Engineer: The target is the nose resistant-to-fluoxetine protein N-terminal domain-containing protein from Filarioidea.

Target sequence: MDYLWPTILNDINLPETVVEMCEITQRLPFTSNCRNGLAKIFCSLATFLDANWKECKLESVDYEQCVNCSRNKTNITRQTSWVVTWLDSLGKMPPAVSEGNYYWLGDYEQCSMLRQTGAFDGRYCRILLEIPDAKTHRHCPQLDTITIHFGLCAPSMCTTEEITQLSESQLTIFD

Starting nanobody, numbered sequentially along the chain: QVQLQESGGGLVQAGGSLRLSCAASGNIDSDYYMGWYRQAPGKEREFVAAIMYRDRTFYADSVKGRFTISRDNAKNTVYLQMNSLKPEDTAVYYCASWFGDYWGQGTQVTVSS

Backbone model:
């Protein structure tokens, strides 16, 4: 029974969605430098997840192969672990949203730290997301919106227009 | 410190084949991501192919089916096998990390009509 749990976790090593995001970044209608920055985020996340979900086990007793696998896993994790800080820096739903807290700013300092350490050439951006006010009952042809201020550590090589275009695509998904 | 060295470029007739090599030296974890890019005169550098952790591969649409990226971890070398070459493939080909952290010097590939 105890061995089933680790086996199940190994079988879901890399979410298909993150791998698809990694592939999709290469097809975006942006400059190559912006695409490379976006690819660095999503492909590093996919690599980090894959490296951290599989155990270094050998079906044989070859100790040297196990040590080499563990060393490689440690090296890959060190190179990609910055994406955890990147995720942590993103804007997130705060408490008191129902009381009008629409400032989902994330953490500017974490984004700045990624640039300073050279892990990721990120630039902190505030995106204005307009969504329909779900609490408003609409009996007349008037649209109310909520403006969310969303913090994003974007690749510094992406233009404001490129980041705005990406955000509008996400708004289309919400209606 | 990381050094990338491309080789295998040259002149070839349309429909021909070339195999590019990229030897990596230094203390890098390039084994999780390496790629090939190319740049024609007066154009932006464009993505060609990449090989990722566990040998997952990605290709630009313009080369899919014709080019194959592979890796020899024992030699710390990445290869690009280019088949069915077209004049449009003429460019300087660069080996790099997919993220652009390290670049080679480039190797010229010229495909004549």
């Amino acid at each position: 029974m105890d061995y089933l749990w680790p086996t199940i976790l190994n079988d879901i090593n890399l979410p298909e969605t993150v791998v698809e995001m990694c592939e999709i970044t290469q097809r975006l209608p942006f400059t190559s430098n912006c695409r490379n920055g976006l690819a660095k985020i999503f492909c590093s996340l996919a690599t980090f997840l894959d490296a951290n979900w599989k155990e270094c086990k050998l079906e044989s007793v070859d100790y040297e192969q196990c040590v080499n696998c563990s060393r490689n896993k440690t090296n890959i994790t060190r190179q990609t672990s910055w994406v955890v800080t990147w995720l942590d820096s993103l804007g997130k739903m705060p408490p008191a949203v129902s009381e009008g807290n629409y400032y989902w700013l994330g953490d500017y300092e974490q984004c700045s730290m990624l640039r300073q350490t050279g892990a990721f050439d990120g630039r902190y951006c505030r995106i204005l997301l307009e969504i329909p006010d779900a609490k408003t009952h609409r009996h007349c042809p008037q649209l109310d919106t909520i403006t969310i201020h969303f913090g994003l550590c974007a690749p510094s090589m992406c233009t404001t227009e490129e980041i705005t275009q990406l955000s509008e695509s996400q708004l289309t998904i919400f209606d | 410190q990381v050094q990338l060295q491309e080789s295998g470029g040259g002149l070839v007739q349309a429909g021909g084949s070339l195999r590019l090599s990229c030897a990596a030296s230094g203390n890098i974890d390039s084994d999780y991501y390496m790629g090939w890019y190319r740049q024609a005169p007066g154009k932006e550098r464009e993505f060609v192919a990449a090989i990722m952790y566990r040998d997952r591969t990605f290709y630009a649409d313009s080369v899919k089916g014709r080019f194959t990226i592979s890796r020899d971890n024992a030699k710390n070398t990445v290869y690009l096998q280019m088949n069915s070459l077209k004049p449009e493939d003429t460019a300087v080909y660069y080996c790099a990390s997919w993220f652009g952290d390290y670049w080679g010097q480039g190797t010229q590939v010229t495909v004549s009509s």

All structures here are computed, and the effect of each sequence change is inferred from how a structure prediction model scores the interface, not from a measurement.

The first variant carries two substitutions, Y53V in CDR2 and D101S in CDR3. What do they do to the template?

Analyst: In the template, the binder's Tyr53 lies against target Thr47, Asp50 and Ile76, and its Asp101 forms a salt bridge with target Lys40. With both replaced, the modelled interface deteriorates, and the starting design stays the template. The model no longer places the binder with confidence, so there are no new contacts to read. A likely reason is that Val is smaller than Tyr and Ser lacks the charge to pair with Lys40, but the pair can't be separated.

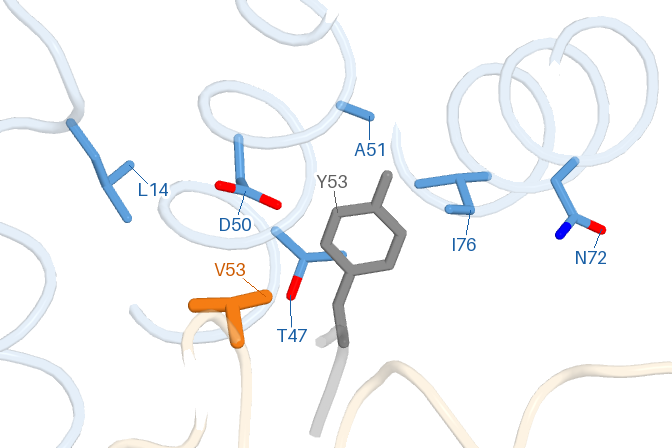
Close-up of Y53V near target Thr47, Asp50 and Ile76, with the old side chain in gray, the new one in orange and the target's residues in blue. Here and below, any dashes link polar atoms that lie close in one sampled model; a bond that most other predictions lack is treated as absent in the text.

Engineer: Next, on the same template, D29S in CDR1 comes with F58R in CDR2.

Analyst: Asp29 hydrogen-bonds to target Gln79, while Phe58 rests on target Cys22 and Glu23. This variant is expected to hurt, and the template is unchanged. Again the predicted placement can't be trusted, so it doesn't show whether Arg58 ever meets Glu23. One inference is that a charged side chain is a poor substitute for Phe beside Cys22, though D29S may share the blame.

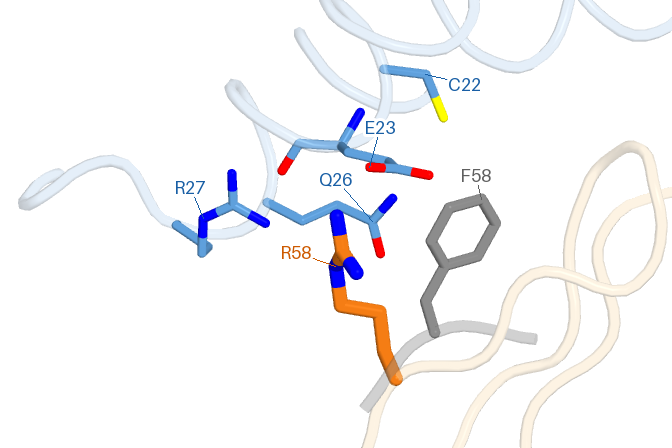
Close-up of F58R, drawn with target Cys22, Glu23, Gln26 and Arg27.

Engineer: What if position 58 becomes Leu instead, as F58L, together with W98Q in CDR3?

Analyst: Phe58 has the contacts just described, and Trp98 covers target Cys22, Gln26 and Cys43. The pair is computed to be highly favorable, a large gain, and this variant becomes the template. Leu58 keeps only Glu23, and Gln98 has just a weak contact with Lys40. Elsewhere, the binder's Tyr37 now sits against target Asn36, and the side chain of its Glu44 hydrogen-bonds to the backbone of target Ser32. The lost contacts don't explain the gain. Perhaps smaller or more polar side chains let the framework sit closer, but neither substitution can be credited alone.

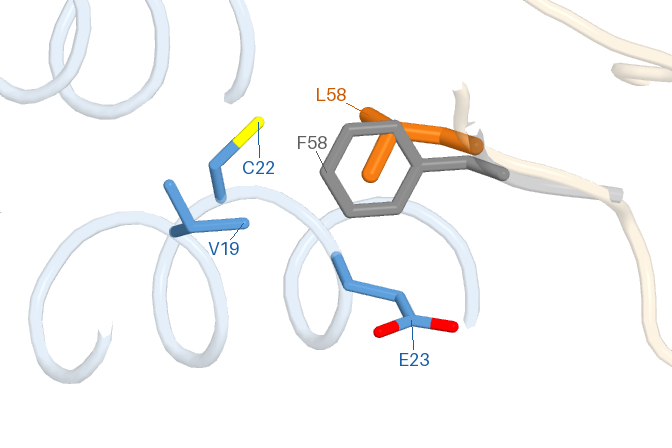
Close-up of F58L, drawn with target Val19, Cys22 and Glu23.

Engineer: On this new template, Y53L is paired with D101L. Does a larger aliphatic residue work at 53?

Analyst: Tyr53 now reaches target Ala51 as well as Thr47, Asp50 and Ile76, and Asp101 still holds Lys40. The modelled interface deteriorates sharply, so the template stays. No reliable placement remains to show what either Leu touches. Leu101 can't form the salt bridge with Lys40, which probably contributes; how much comes from losing Tyr53 is unresolved.

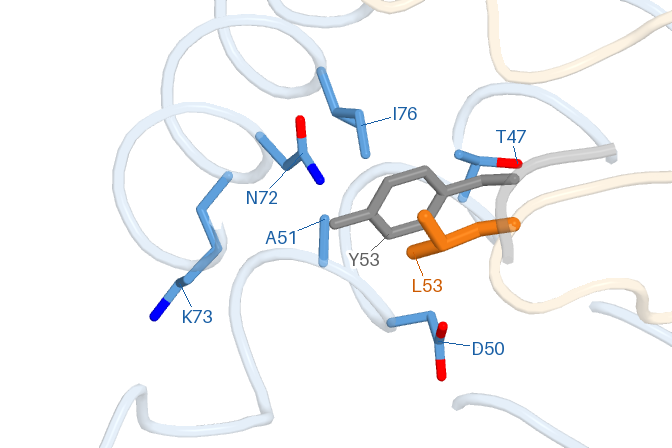
Close-up of Y53L, drawn with target Thr47, Asp50, Ala51 and Ile76.

Engineer: Now Y32F in CDR1 and G100F in CDR3.

Analyst: Tyr32 hydrogen-bonds to target Ser44 and lies on Thr47 and Thr80; Gly100 has no lasting contact with the target. Together the substitutions are expected to help, and the variant becomes the template. Phe32 moves onto target Asn72, Asn75, Ile76 and Gln79, while Phe100 covers Asn36, Ala39 and Lys40. In the framework, Tyr37 trades Asn36 for a hydrogen bond to Gln26. The likely reason is added aromatic surface, most plainly at 100, where Gly had no side chain to offer. The two effects remain joined.

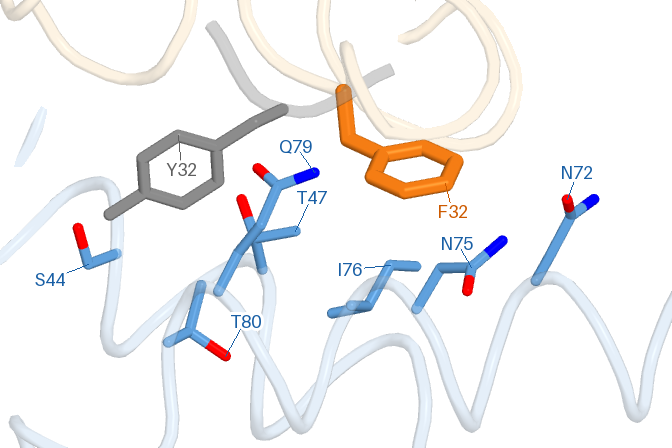
Close-up of Y32F, drawn with target Asn72, Asn75, Ile76 and Gln79.

Engineer: Can Phe32 be swapped for an aliphatic residue, F32I, with M52F in CDR2?

Analyst: Phe32 has the four contacts just named, and Met52 touches target Cys22. This variant is computed to be unfavorable, and the template holds. Ile32 makes no lasting contact with the target, whereas Phe52 gains Val19 and Ala46. Ile is smaller than Phe and not aromatic, which may be why it loses that patch; the new contacts at 52 evidently don't make up the difference.

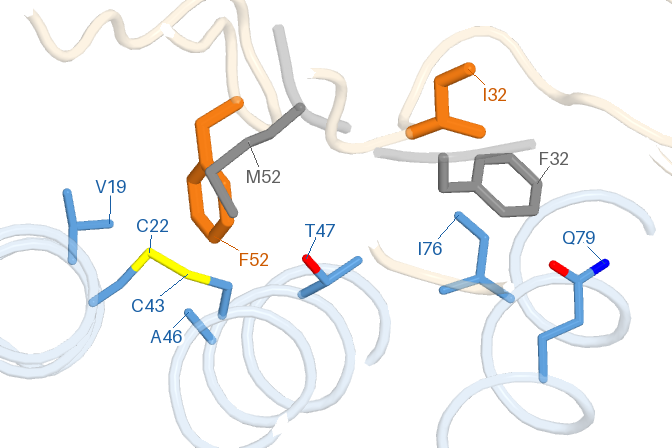
Close-up of F32I and M52F, drawn with target Val19, Cys22, Ala46, Ile76 and Gln79.

Engineer: Then R54N in CDR2 with F99I in CDR3.

Analyst: Arg54 forms salt bridges with target Asp50 and Glu59 and also hydrogen-bonds to the backbone of Asp50. Phe99 lies among target Cys43, Ser44, Thr47 and Thr80. The modelled interface is much worse with both changed, so the template stays. Asn54 keeps only a hydrogen bond to Asp50. Ile99 holds Cys43 and Ser44 and gains Lys40, but gives up Thr47 and Thr80. Neutral Asn can't replace Arg's salt bridges, a probable part of the loss.

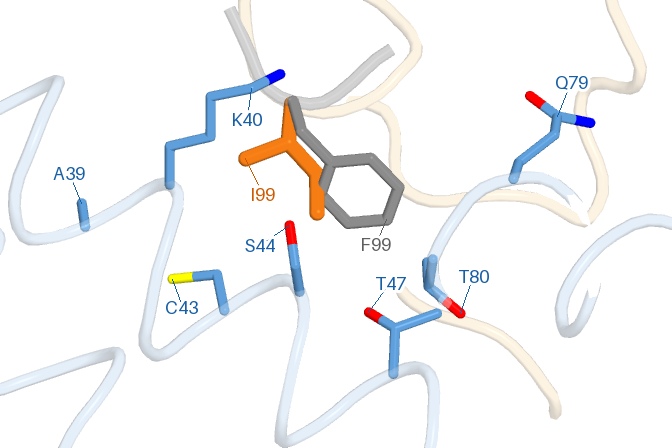
Close-up of F99I, drawn with target Lys40, Cys43, Ser44, Thr47 and Thr80.

Engineer: What about a polar residue there, F99Q, alongside L58M?

Analyst: Leu58 touches target Glu23, and Phe99 has the same four neighbors as before. A large loss is predicted, and the template is kept. Met58 actually adds Cys22 to Glu23. Gln99 contacts Lys40 and hydrogen-bonds to the backbone of Gln79, but leaves all four of Phe99's neighbors. Polar Gln offers less nonpolar surface than Phe, which plausibly matters more than its new hydrogen bond, although L58M is not cleared.

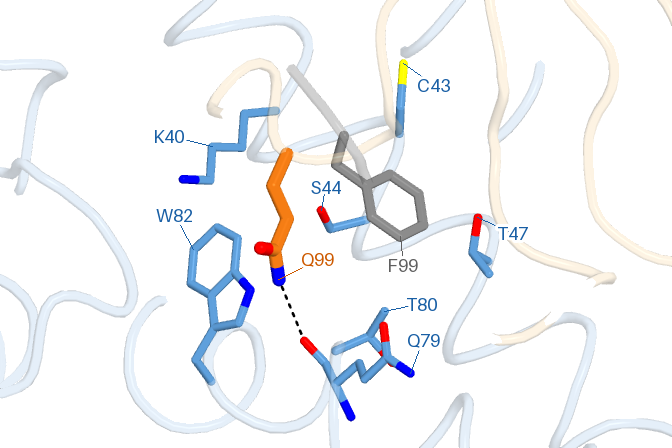
Close-up of F99Q, drawn with target Lys40, Cys43, Ser44, Thr47, Gln79 and Thr80.

Engineer: D29G and R56M come next, in CDR1 and CDR2.

Analyst: Asp29 has only a faint contact with target Asn75 in this template. Arg56 forms a salt bridge with target Glu16 and lies on Val19. The variant is expected to hurt badly, leaving the template in place. The whole binder shifts to a different pose, in which Met56 meets Cys22 and Glu23 and Gly29 grazes Asn72. Met has no charge to pair with Glu16, a reasonable suspect, but the shift makes contact-by-contact comparison unsafe.

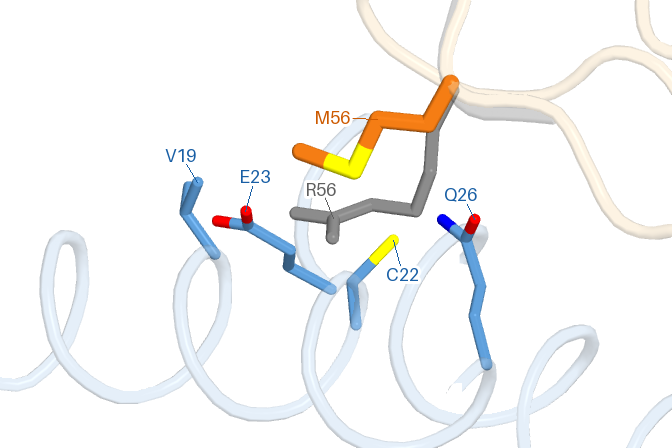
Close-up of R56M near target Val19, Cys22, Glu23 and Gln26, with the old binder laid onto the new pose.

Engineer: Suppose F32Y and L58F return those two positions to their starting residues, while the rest of the template stays.

Analyst: Phe32 spans target Asn72, Asn75, Ile76 and Gln79, and Leu58 touches Glu23. The modelled interface deteriorates, and the template is retained. Tyr32 keeps only Ile76, while Phe58 regains Cys22 beside Glu23. The narrower contact at 32 is the likelier weakness, since 58 gains a neighbor, but that remains an inference from a paired change.

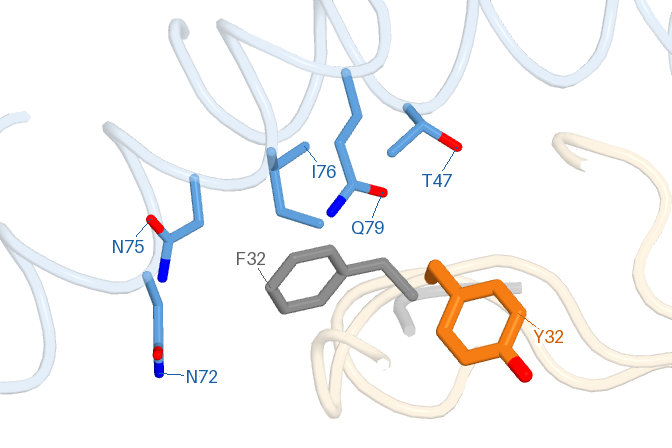
Close-up of F32Y, drawn with target Asn72, Asn75, Ile76 and Gln79.

Engineer: And Y33M in CDR1 with D101W in CDR3?

Analyst: Tyr33 hydrogen-bonds to target Gln26 and rests on Cys43; Asp101 pairs with Lys40. This combination is computed to be strongly unfavorable, and the template doesn't change. The predicted placement becomes unreliable, so neither new residue has contacts worth interpreting. Met33 can't supply Tyr's side-chain hydrogen bond and Trp101 has no negative charge, so either loss could contribute.

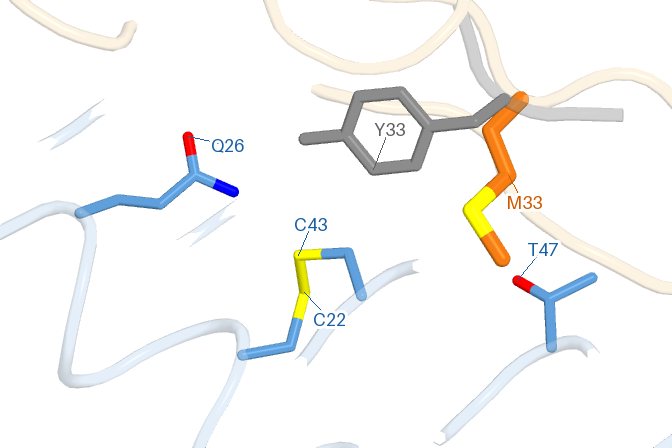
Close-up of Y33M near target Gln26 and Cys43, with the variant laid onto the earlier design's pose.

Engineer: Here is a small polar residue at 32, F32T, with R56W.

Analyst: Phe32 has its four-residue patch, and Arg56 its salt bridge with target Glu16 plus contact with Val19. The modelled interface deteriorates greatly; the template stands. Thr32 only grazes Ile76 and Gln79, and Trp56 keeps Val19 but not Glu16. Arg54 also loses its salt bridge with Glu59. Less surface at 32 and a missing charge at 56 both fit the result, and their shares are unknown.

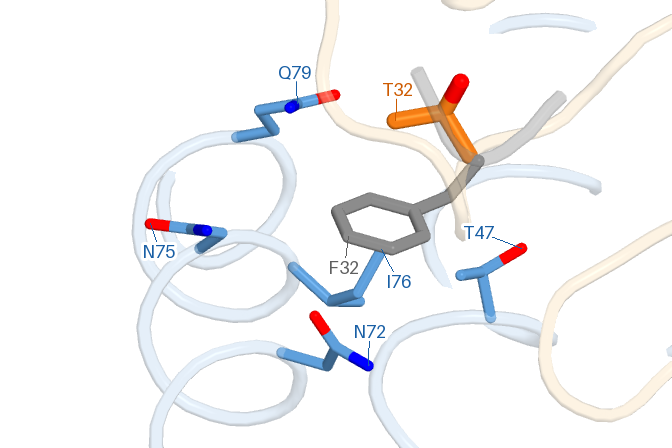
Close-up of F32T, drawn with target Asn72, Asn75, Ile76 and Gln79.

Engineer: Now D29E and M34N, both in CDR1.

Analyst: Asp29 barely reaches target Asn75, and Met34 has no lasting target contact. The pair is expected to help, and this variant becomes the template. Glu29 forms a salt bridge with target Arg78, probably because its longer side chain carries the same charge farther. Asn34 still doesn't touch the target, so the contacts leave its contribution open.

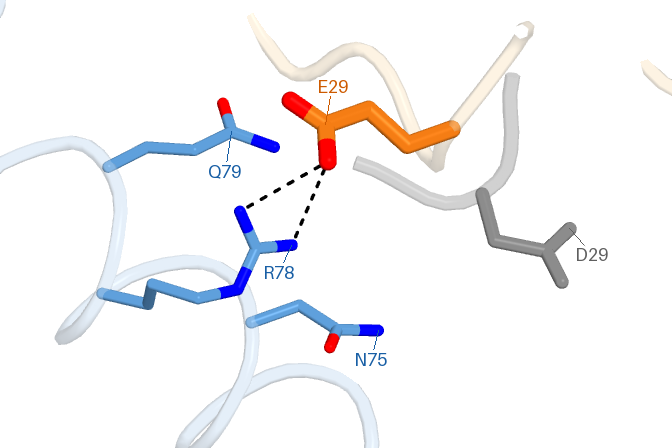
Close-up of D29E, drawn with target Asn75, Arg78 and Gln79.

Engineer: Does a hydroxyl help at 100? F100Y is combined with S30T.

Analyst: Phe100 covers target Asn36, Ala39 and Lys40, and Ser30 hydrogen-bonds through its backbone to Gln79. Together the substitutions are computed to be very unfavorable, so the template remains. Thr30 keeps that backbone bond. Tyr100 gains a hydrogen bond to Gln26 but loses Asn36, and Glu44 drops its contacts with Thr31 and the backbone of Ser32. The more polar ring may suit this spot less well, but the contacts don't fully account for so large a drop.

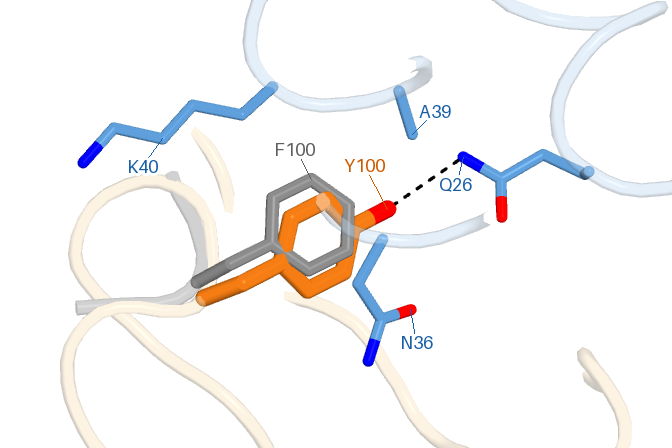
Close-up of F100Y, drawn with target Gln26, Asn36, Ala39 and Lys40.

Engineer: And E29D with F100G, taking both positions back to their starting residues?

Analyst: Glu29 has its salt bridge with target Arg78, and Phe100 its three neighbors. The modelled interface becomes far worse, and the template is unchanged. Asp29 only brushes Arg78 and Gln79, while Gly100 touches nothing lasting. A shorter acid and a missing aromatic side chain both fit the loss.

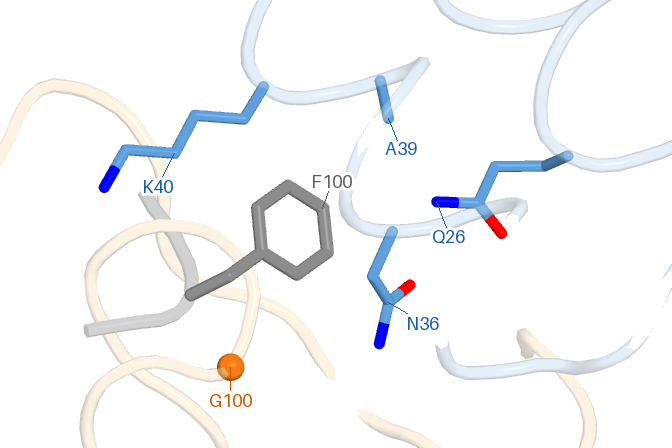
Close-up of F100G, drawn with target Asn36, Ala39 and Lys40.

Engineer: Which design does that leave, and what does this target want from a binder?

Analyst: The best design is the D29E, M34N variant, which also carries Y32F, F58L, W98Q and G100F. It is predicted to be far better than the start.

Final sequence: QVQLQESGGGLVQAGGSLRLSCAASGNIESDFYNGWYRQAPGKEREFVAAIMYRDRTLYADSVKGRFTISRDNAKNTVYLQMNSLKPEDTAVYYCASQFFDYWGQGTQVTVSS

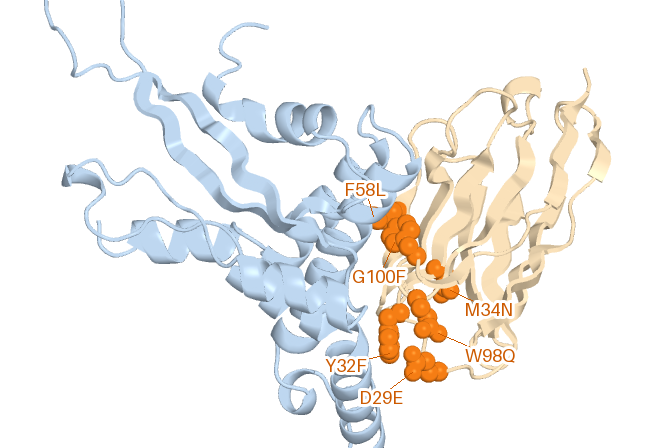
The whole final complex, with the target in pale blue, the binder in pale orange and the side chains that differ from the start as orange spheres.

Analyst: The predictions favor aromatic side chains at three places: Phe32 over Tyr, Ile or Thr; Phe99 over Ile or Gln; and Phe100 over Gly or Tyr. They also favor charges that match the target's: Glu29 for Arg78, Arg54 for Asp50 and Glu59, Arg56 for Glu16, and Asp101 for Lys40. Every variant that removes the charge at 54, 56 or 101 is predicted to be worse, though always with a second substitution. Tyr33 and Tyr53 look worth keeping on the same terms.

Position 58 seems to favor a modest nonpolar residue: Leu is in the best design, while Arg, Met and Phe appear in weaker variants. Gln98 arrived together with Leu58, and Asn34 with Glu29, so their own value is unproven. What to avoid, on these predictions, is neutralizing a paired charge, trimming the aromatic residues, or trusting one new contact to repay several lost ones.